Student: The target is the bacterial acyl-CoA thioester hydrolase YbgC: MNARFRHHHRVTYADCTVGNHVYYARYLEWLEAARGAFFQHLGTSFAALEAEGFHFPVRRCLLEYRSEARYDEELAIEVWIARAERVKLTFGYRILHGERLVLEGETLHGCLDAAGRPARLPEVLAAAWESGS

The starting minibinder is: MKIEPVIKSATIELHPEGKGGKEFRAEVIIEFRKNGKEETMTTRVDMSGEVTPEAQRELFKKAFEVLDEFVDALREDDDEDETPDPEPPLKS

Folding the sequences together gives this model.
């Protein structure tokens, strides 16, 4: 079982509509930031992997909304590798405010080379998946 | 405190078109509850041009903008009953 990395985000006015609801697009941006921080926790980064010729475009995103986040709440965003395959990578997510579950989610990414063709997953990610099982 | 969200789930999936990858789309599926009934909305966002990681990222952003517009419409229907005017956000 993979250890779950946590990234933190405090909800700001910029995240919210006039009616004090969080824009749902902000959740995607928060998940993207959490993925970036997670890669740095693993000892790499998206920028480093892109410099090596790897790209990880999102192919599918599934979000389940359990409750709404509100202005000034401190959110914990859990990120883990849910599945590592030869040319695909799936992340799992949970967003929490204290004990309250805000969101559960999953993103499926292709692993591509600089020419946009499927490429074998970098060793650092395969190793992170294997060590968590 | 738990507040029930306007939508239950959103699924967004990218589908390259068969024109040699020069067109692509995001299929957006939203599950929500309205008037006590579970409902599903399906829509598409299309984009032309090179299928690059940056273009795919932009397509996902557009798909979420469509999602937020749909959510705003659902909230306006709910808020018209007795909701007092919300206090606007302070300067950011």
């Amino acid at each position: 079982m993979n250890a779950r990395f946590r990234h933190h985000h405090r909800v700001t006015y910029a995240d919210c509509t006039v009616g004090n609801h969080v824009y749902y697009a902000r959740y995607l941006e928060w998940l993207e930031a959490a993925r970036g921080a997670f890669f740095q926790h693993l000892g790499t980064s998206f920028a480093a992997l892109e410099a090596e010729g790897f790209h990880f475009p999102v192919r599918r995103c599934l979000l389940e909304y359990r409750s709404e986040a509100r202005y000034d709440e401190e959110l914990a965003i859990e990120v883990w590798i849910a599945r590592a395959e030869r040319v695909k990578l799936t992340f799992g997510y949970r967003i929490l405010h204290g004990e309250r579950l805000v969101l559960e989610g999953e993103t499926l990414h292709g692993c591509l080379d600089a020419a946009g063709r499927p490429a074998r997953l970098p060793e650092v990610l395969a190793a992170a998946w294997e060590s968590g099982s | 405190m738990k507040i029930e969200p306007v939508i239950k789930s959103a699924t967004i999936e990218l589908h390259p078109e068969g024109k040699g990858g020069k067109e692509f789309r995001a299929e957006v599926i939203i599950e929500f509850r309205k008037n006590g009934k579970e409902e599903t909305m399906t829509t598409r966002v299309d984009m032309s041009g090179e299928v690059t990681p940056e273009a795919q990222r932009e397509l996902f952003k557009k798909a979420f903008e469509v999602l937020d517009e749909f959510v705003d419409a659902l909230r306006e229907d709910d808020d018209e009953d007795e909701t007092p005017d919300p206090e606007p956000p302070l300067k950011s």

Tutor: All structures here, and all verdicts on whether binding rises, falls or holds, are computed rather than measured.

Student: Does the first trial, K8H with K61F, improve on the starting design?

Tutor: Yes, predicted binding improves. On the binder's first strand, H8 keeps the backbone hydrogen bond to target Y65. On its helix, K61 had no stable contact, whereas F61 packs against target L28 and E29. That added nonpolar contact may explain the gain, though neither change is tested alone. Both carry forward into the parent.

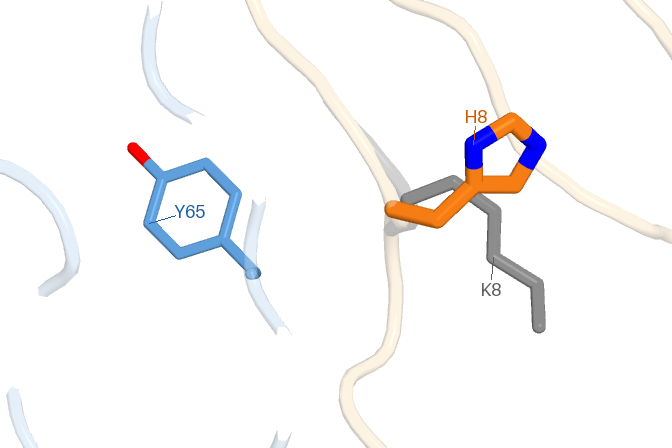
K8H beside target Y65, with the old side chain gray, the new one orange and target residues blue. Throughout, dashed lines are the polar contacts of just the one model drawn; only those that persist from model to model count as bonds in the text.

Student: Which binds more strongly, the parent or E4R, I7Q, T11R and D68Y?

Tutor: The parent, by a wide predicted margin. Helix residue D68 hydrogen-bonded to the backbone of target Y24 and A25; tyrosine packs nearby without those bonds. On the strand, polar Q7 leaves target Y24 and Y65 for R66. Either loss could matter, while the new arginines make little contact.

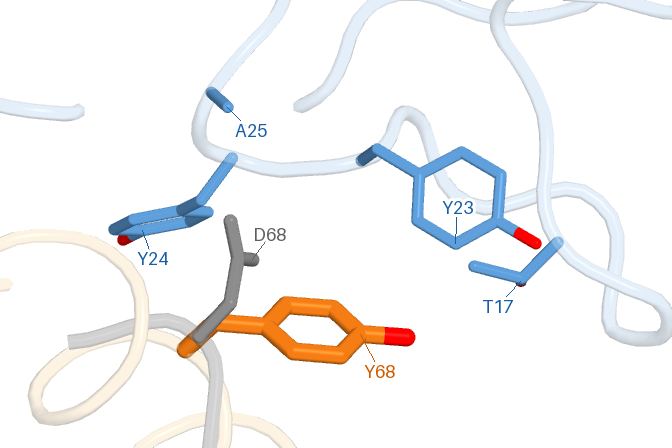
D68Y with target T17, Y23, Y24 and A25.

Student: Up, down or flat after P5D, P53R, R57E and F64Y?

Tutor: Far down in the prediction, and the binder shifts. Its loop loses P5's packing on target Y65, R66 and S67. On the helix, R53 gains a hydrogen bond to target H55, but Y64 loses target L63, and E57 breaks the salt bridge to target E32, whose charge probably repels it.

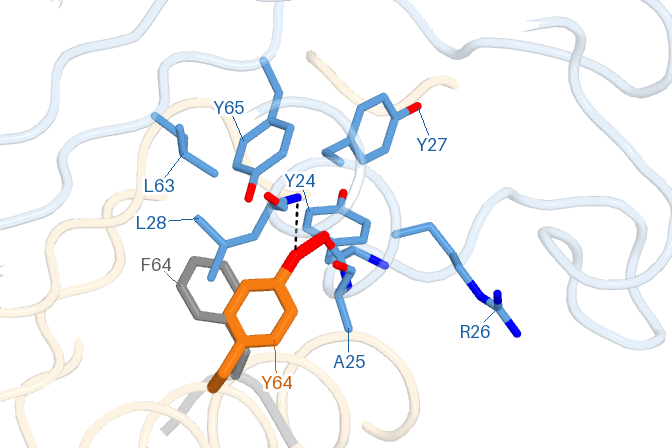
F64Y among target Y24, A25, L28, L63 and Y65.

Student: What's the verdict on I3Y, E4H, P5K and R75H?

Tutor: Very unfavorable, as modelled, with the binder displaced. In its opening loop, Y3 loses a backbone bond to target E68 and K5 loses proline's packing. On the helix, H75 gives up target H21 and the salt bridge to target E68, perhaps lacking arginine's reach and charge.

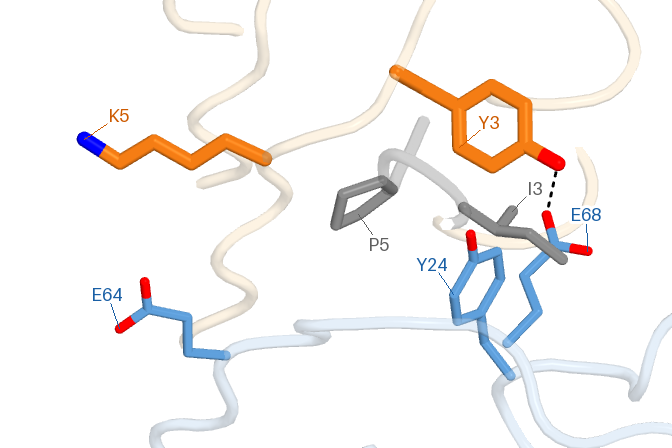
I3Y and P5K near target Y24, E64 and E68, with the old binder overlaid on the new pose.

Student: How do T11V and R57I affect affinity?

Tutor: Predicted affinity drops sharply. Strand residue V11 packs on target L62, which threonine only grazed. However, isoleucine cannot replace R57's salt bridge to target E32, the likelier cause.

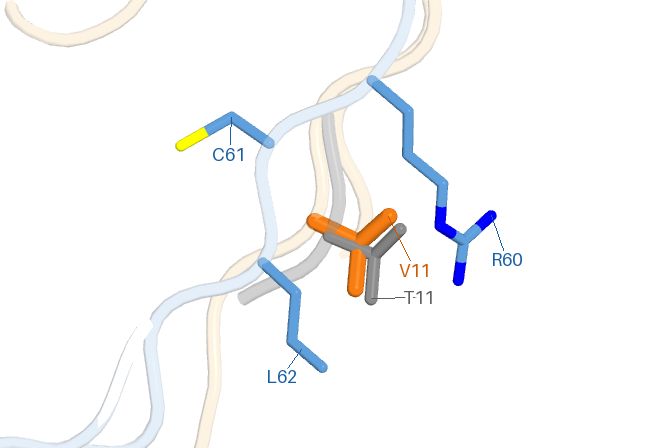
T11V beside target R60, C61 and L62.

Student: Do F60L and D68N improve binding?

Tutor: No, predicted binding is on a par with the parent. Similar in shape to aspartate, N68 keeps the bonds to the backbone of target Y24 and A25, suggesting charge is dispensable there. L60 loses the helix's packing on target L28, V58 and C61; the contacts don't explain why this is tolerated.

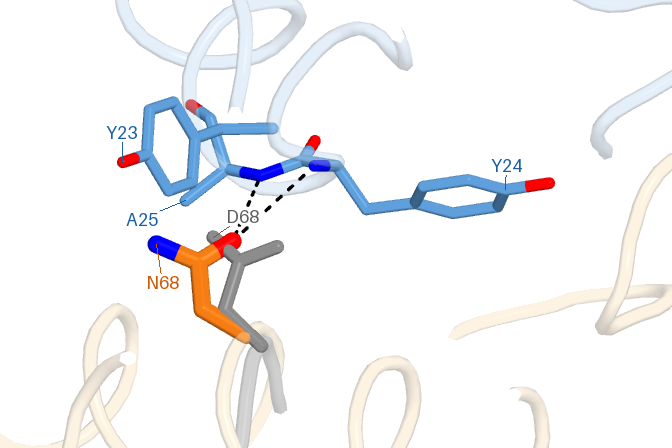
D68N with target Y23, Y24 and A25.

Student: Rank K2D, H8M, S9M and A10W against the parent.

Tutor: The parent is predicted to be much stronger. M9 and W10 add packing, but the binder's strand loses its backbone bonds from positions 8 and 10 to target Y65 and L63. Bulky tryptophan may pry the strands apart. In the loop, D2 loses only a glancing contact.

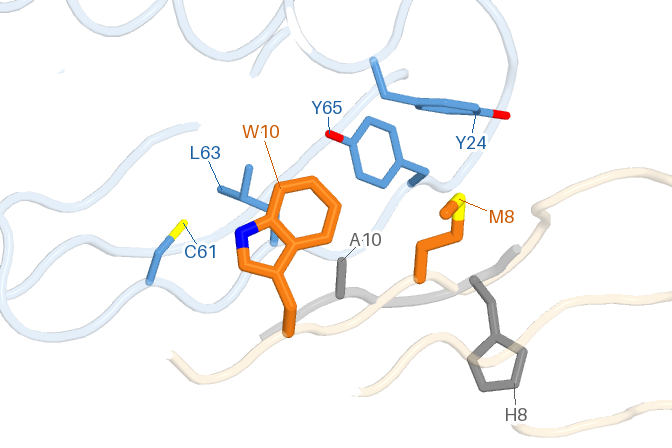
A10W and H8M near target Y24, C61, L63 and Y65.

Student: Does binding go up, down or stay flat with I3P, H8K, E13D and S92N?

Tutor: Down, the prediction says. Proline has no amide hydrogen to donate, and P3 loses the loop's backbone bond to target E68 along with its packing. K8 still pairs with target Y65, D13 still meets target R60, and terminal N92 stays clear. The loop is a plausible cause.

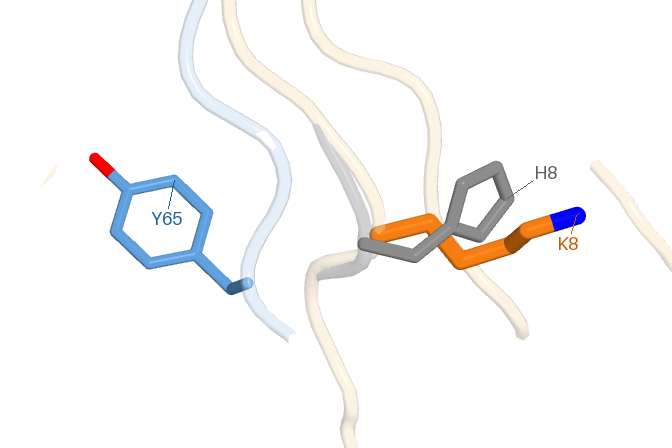
H8K beside target Y65.

Student: And the verdict on K2G, I7F, P16E and V71M?

Tutor: Unfavorable, with much weaker computed binding. I7 nestled against target Y24 and Y65, but F7 only brushes the latter, so a ring seems to fit poorly. Helix residue M71 retains target Y24, and the loop changes remove only faint contacts.

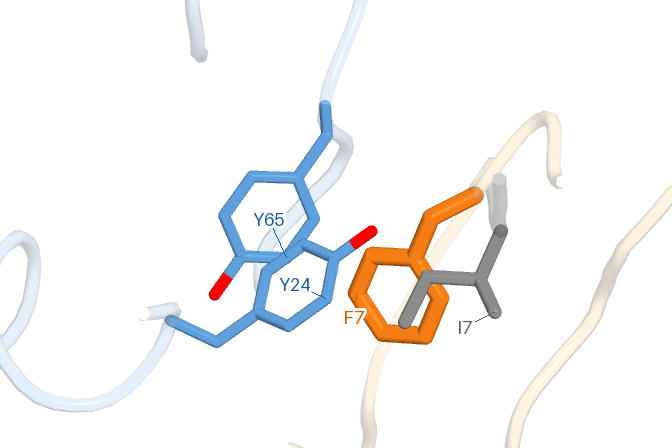
I7F with target Y24 and Y65.

Student: Evaluate P16D, R57K, D68W and R75S.

Tutor: Expected affinity decreases. W68 packs on target Y24 and A25 but no longer bonds to their backbone. K57 switches its salt bridge from target E32 to E50, and short S75 loses the bridge to target E68. Loop residue D16 changes little. The helix's lost polar contacts may be responsible.

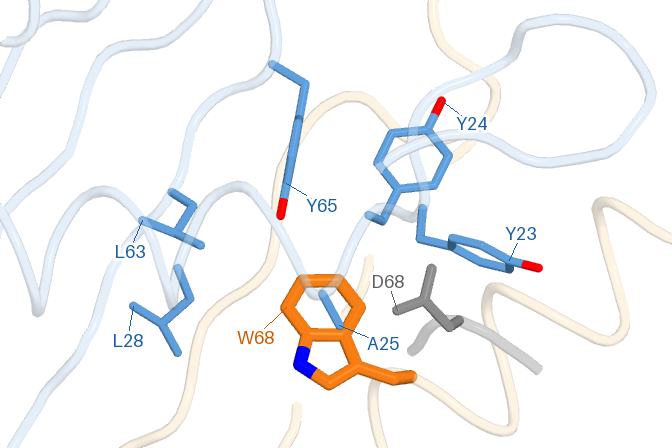
D68W among target Y23, Y24, A25, L28, L63 and Y65.

Student: Is binding improved by A10E, Q56L, R57N and F60V?

Tutor: No, predicted binding declines steeply. E10 keeps its strand pairing and adds a hydrogen bond to target Y65, while L56 stays on target P57. But N57 hardly reaches target E32, and smaller V60 keeps only target L28. Since F60L was tolerated, I suspect the lost salt bridge more.

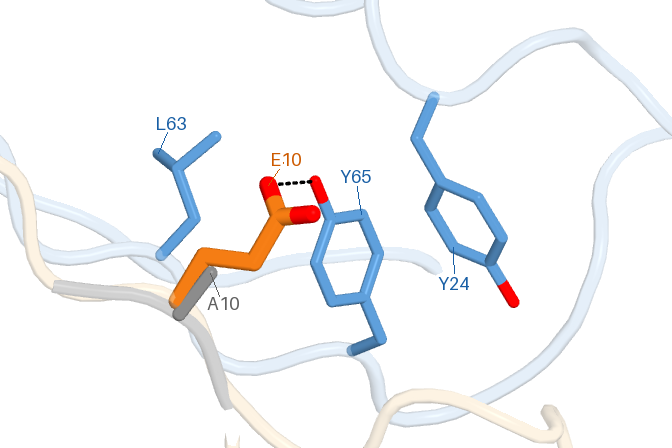
A10E with target Y24, L63 and Y65.

Student: Which is stronger, the parent or K2Y, P5L, E13F and R75A?

Tutor: The parent, according to the prediction. The binder shifts, with Y2 and L5 in the loop and A75 on the helix making no lasting contact. F13 still packs on target R60. Losing proline's packing and arginine's contacts could both contribute.

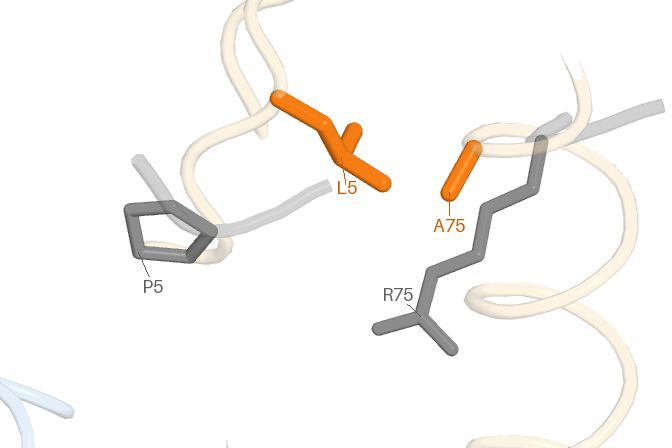
P5L and R75A, with the old binder overlaid on the new pose and no target residue close enough to draw.

Student: Up, down or flat for I7V, I12V, E17P and Q56N?

Tutor: Up, as computed. Helix residue Q56 only packed on target P57; shorter N56 also hydrogen-bonds to target R59 and the backbone of target V58, a plausible source of the gain. V7 and V12 preserve their strand contacts, and loop residue P17 makes none. Some opening-loop contacts disappear, so they seem dispensable here. All four changes join the parent.

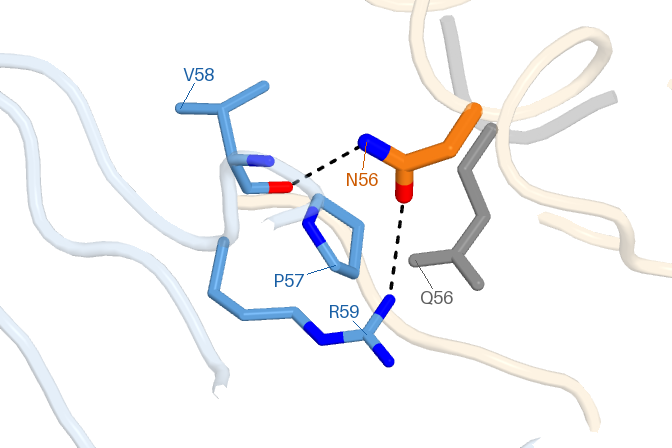
Q56N with target P57, V58 and R59.

Student: What's the verdict on V7E, L14V, F24D and R75Y?

Tutor: Strongly unfavorable in the model. Charged E7 loses valine's packing on target Y24 and Y65. V14 keeps its backbone bond but not its packing on target V58 and R59, and Y75 loses target H21. Binder position 24, on the second strand, has no target contact, though aspartate might disturb the fold.

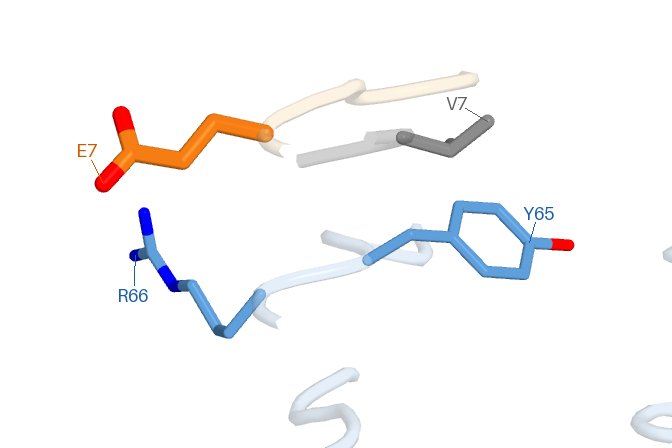
V7E near target Y65 and R66, with the old binder overlaid on the new pose.

Student: What do S9K and T11V do to affinity?

Tutor: Nothing discernible is predicted. Both strand residues gain packing on target L62, and K9 keeps target E64. Tolerance of T11V here points toward R57I in the earlier decline, although the parent differs.

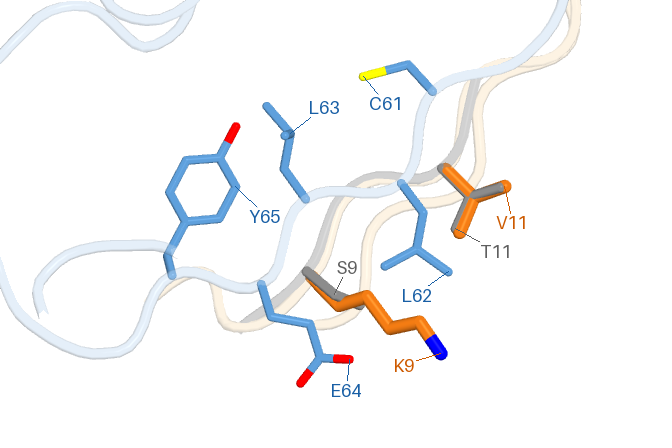
S9K and T11V along target C61 through Y65.

Student: Do S9V, E13I, R57Y and F61H improve on the parent?

Tutor: No, modelled binding is about equal. Y57 and H61 both hydrogen-bond to target E32, perhaps compensating for the lost salt bridge, and H61 still packs on target L28. On the strand, V9 and I13 add packing on target L62 and R60, respectively.

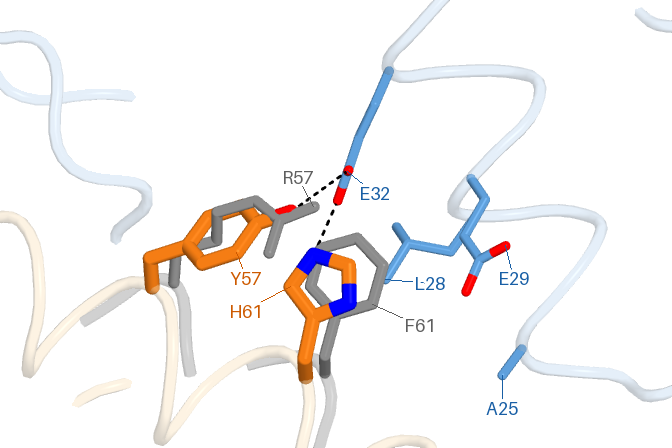
F61H and R57Y with target A25, L28, E29 and E32.

Student: Rank V7F, S9V, V12I and N56I against the parent.

Tutor: The parent wins by far in the prediction. F7 again loses its packing, V9 makes only faint contact, and I12 loses the backbone bond to target C61. Nonpolar I56 cannot make asparagine's hydrogen bonds. Isoleucine paired normally at position 12 earlier, so F7 may be unseating the strand.

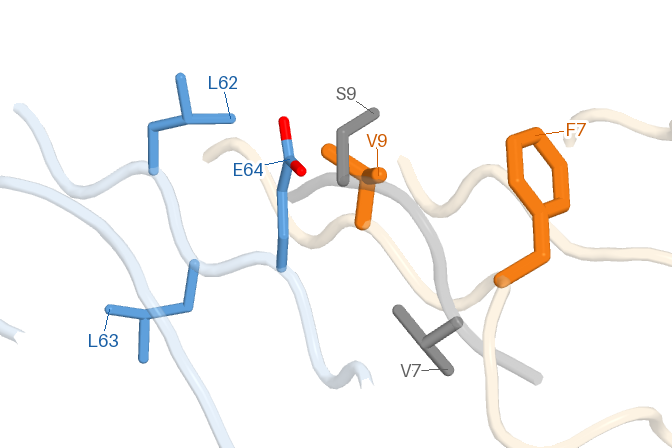
V7F and S9V near target L62, L63 and E64, with the old binder overlaid on the new pose.

Student: Up, down or flat with E4D, P53K, E65L and D68S?

Tutor: Predicted binding is far down. Shorter D4 loses the loop's hydrogen bond to target H21. On the helix, K53 trades packing on target H55 for a salt bridge to target E50, L65 makes no stable contact, and S68 bonds to target A25 but no longer Y24. No single change is isolated.

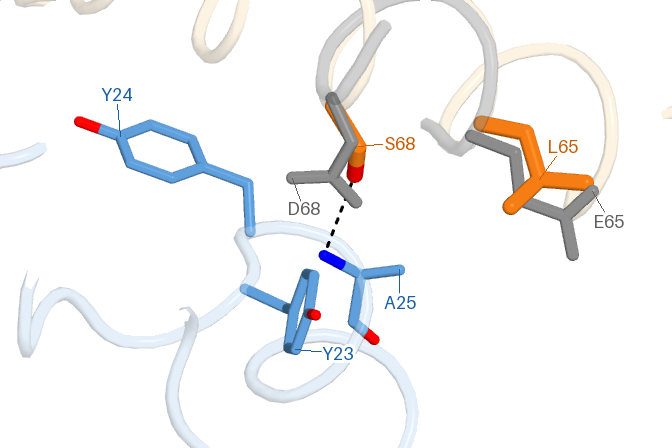
D68S and E65L near target Y23, Y24 and A25.

Student: Which design is best overall?

Tutor: The one carrying I7V, K8H, I12V, E17P, Q56N and K61F, predicted to bind better than the start: MKIEPVVHSATVELHPPGKGGKEFRAEVIIEFRKNGKEETMTTRVDMSGEVTPEANRELFFKAFEVLDEFVDALREDDDEDETPDPEPPLKS

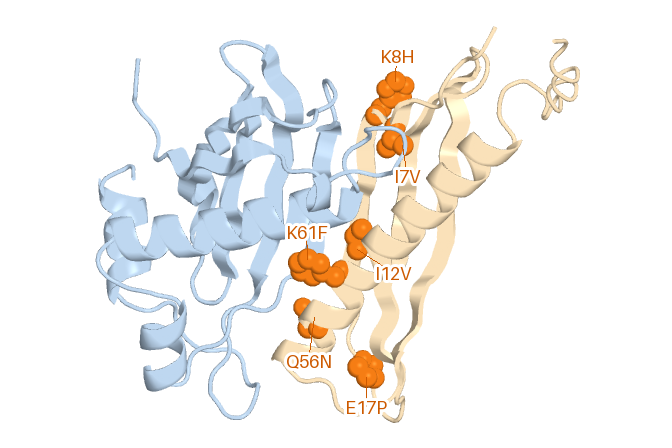
The final complex, with the target pale blue, the binder pale orange and changed side chains as orange spheres.

Student: So what does this target want?

Tutor: The predictions favor a binder strand whose positions 8, 10, 12 and 14 pair with the backbone of target Y65, L63, C61 and R59. Position 7 suits valine or isoleucine against target Y24 and Y65, while 9 and 11 are more forgiving.

On the binder's helix, they favor F60, F61 and F64 around target L28, although leucine at 60 and histidine at 61 are tolerated in combination with other changes. Polar anchors surround that patch: N56 for target V58 and R59, R57 or another hydrogen-bond donor for target E32, aspartate or asparagine at 68 for the backbone of target Y24 and A25, and R75 for target H21.

Designs fare worse with aromatic or polar residues at 7, tryptophan at 10, rings or serine at 68, replacements for P5, P53 or R75, or nothing holding target E32. Because the changes come in groups, these are patterns rather than isolated effects.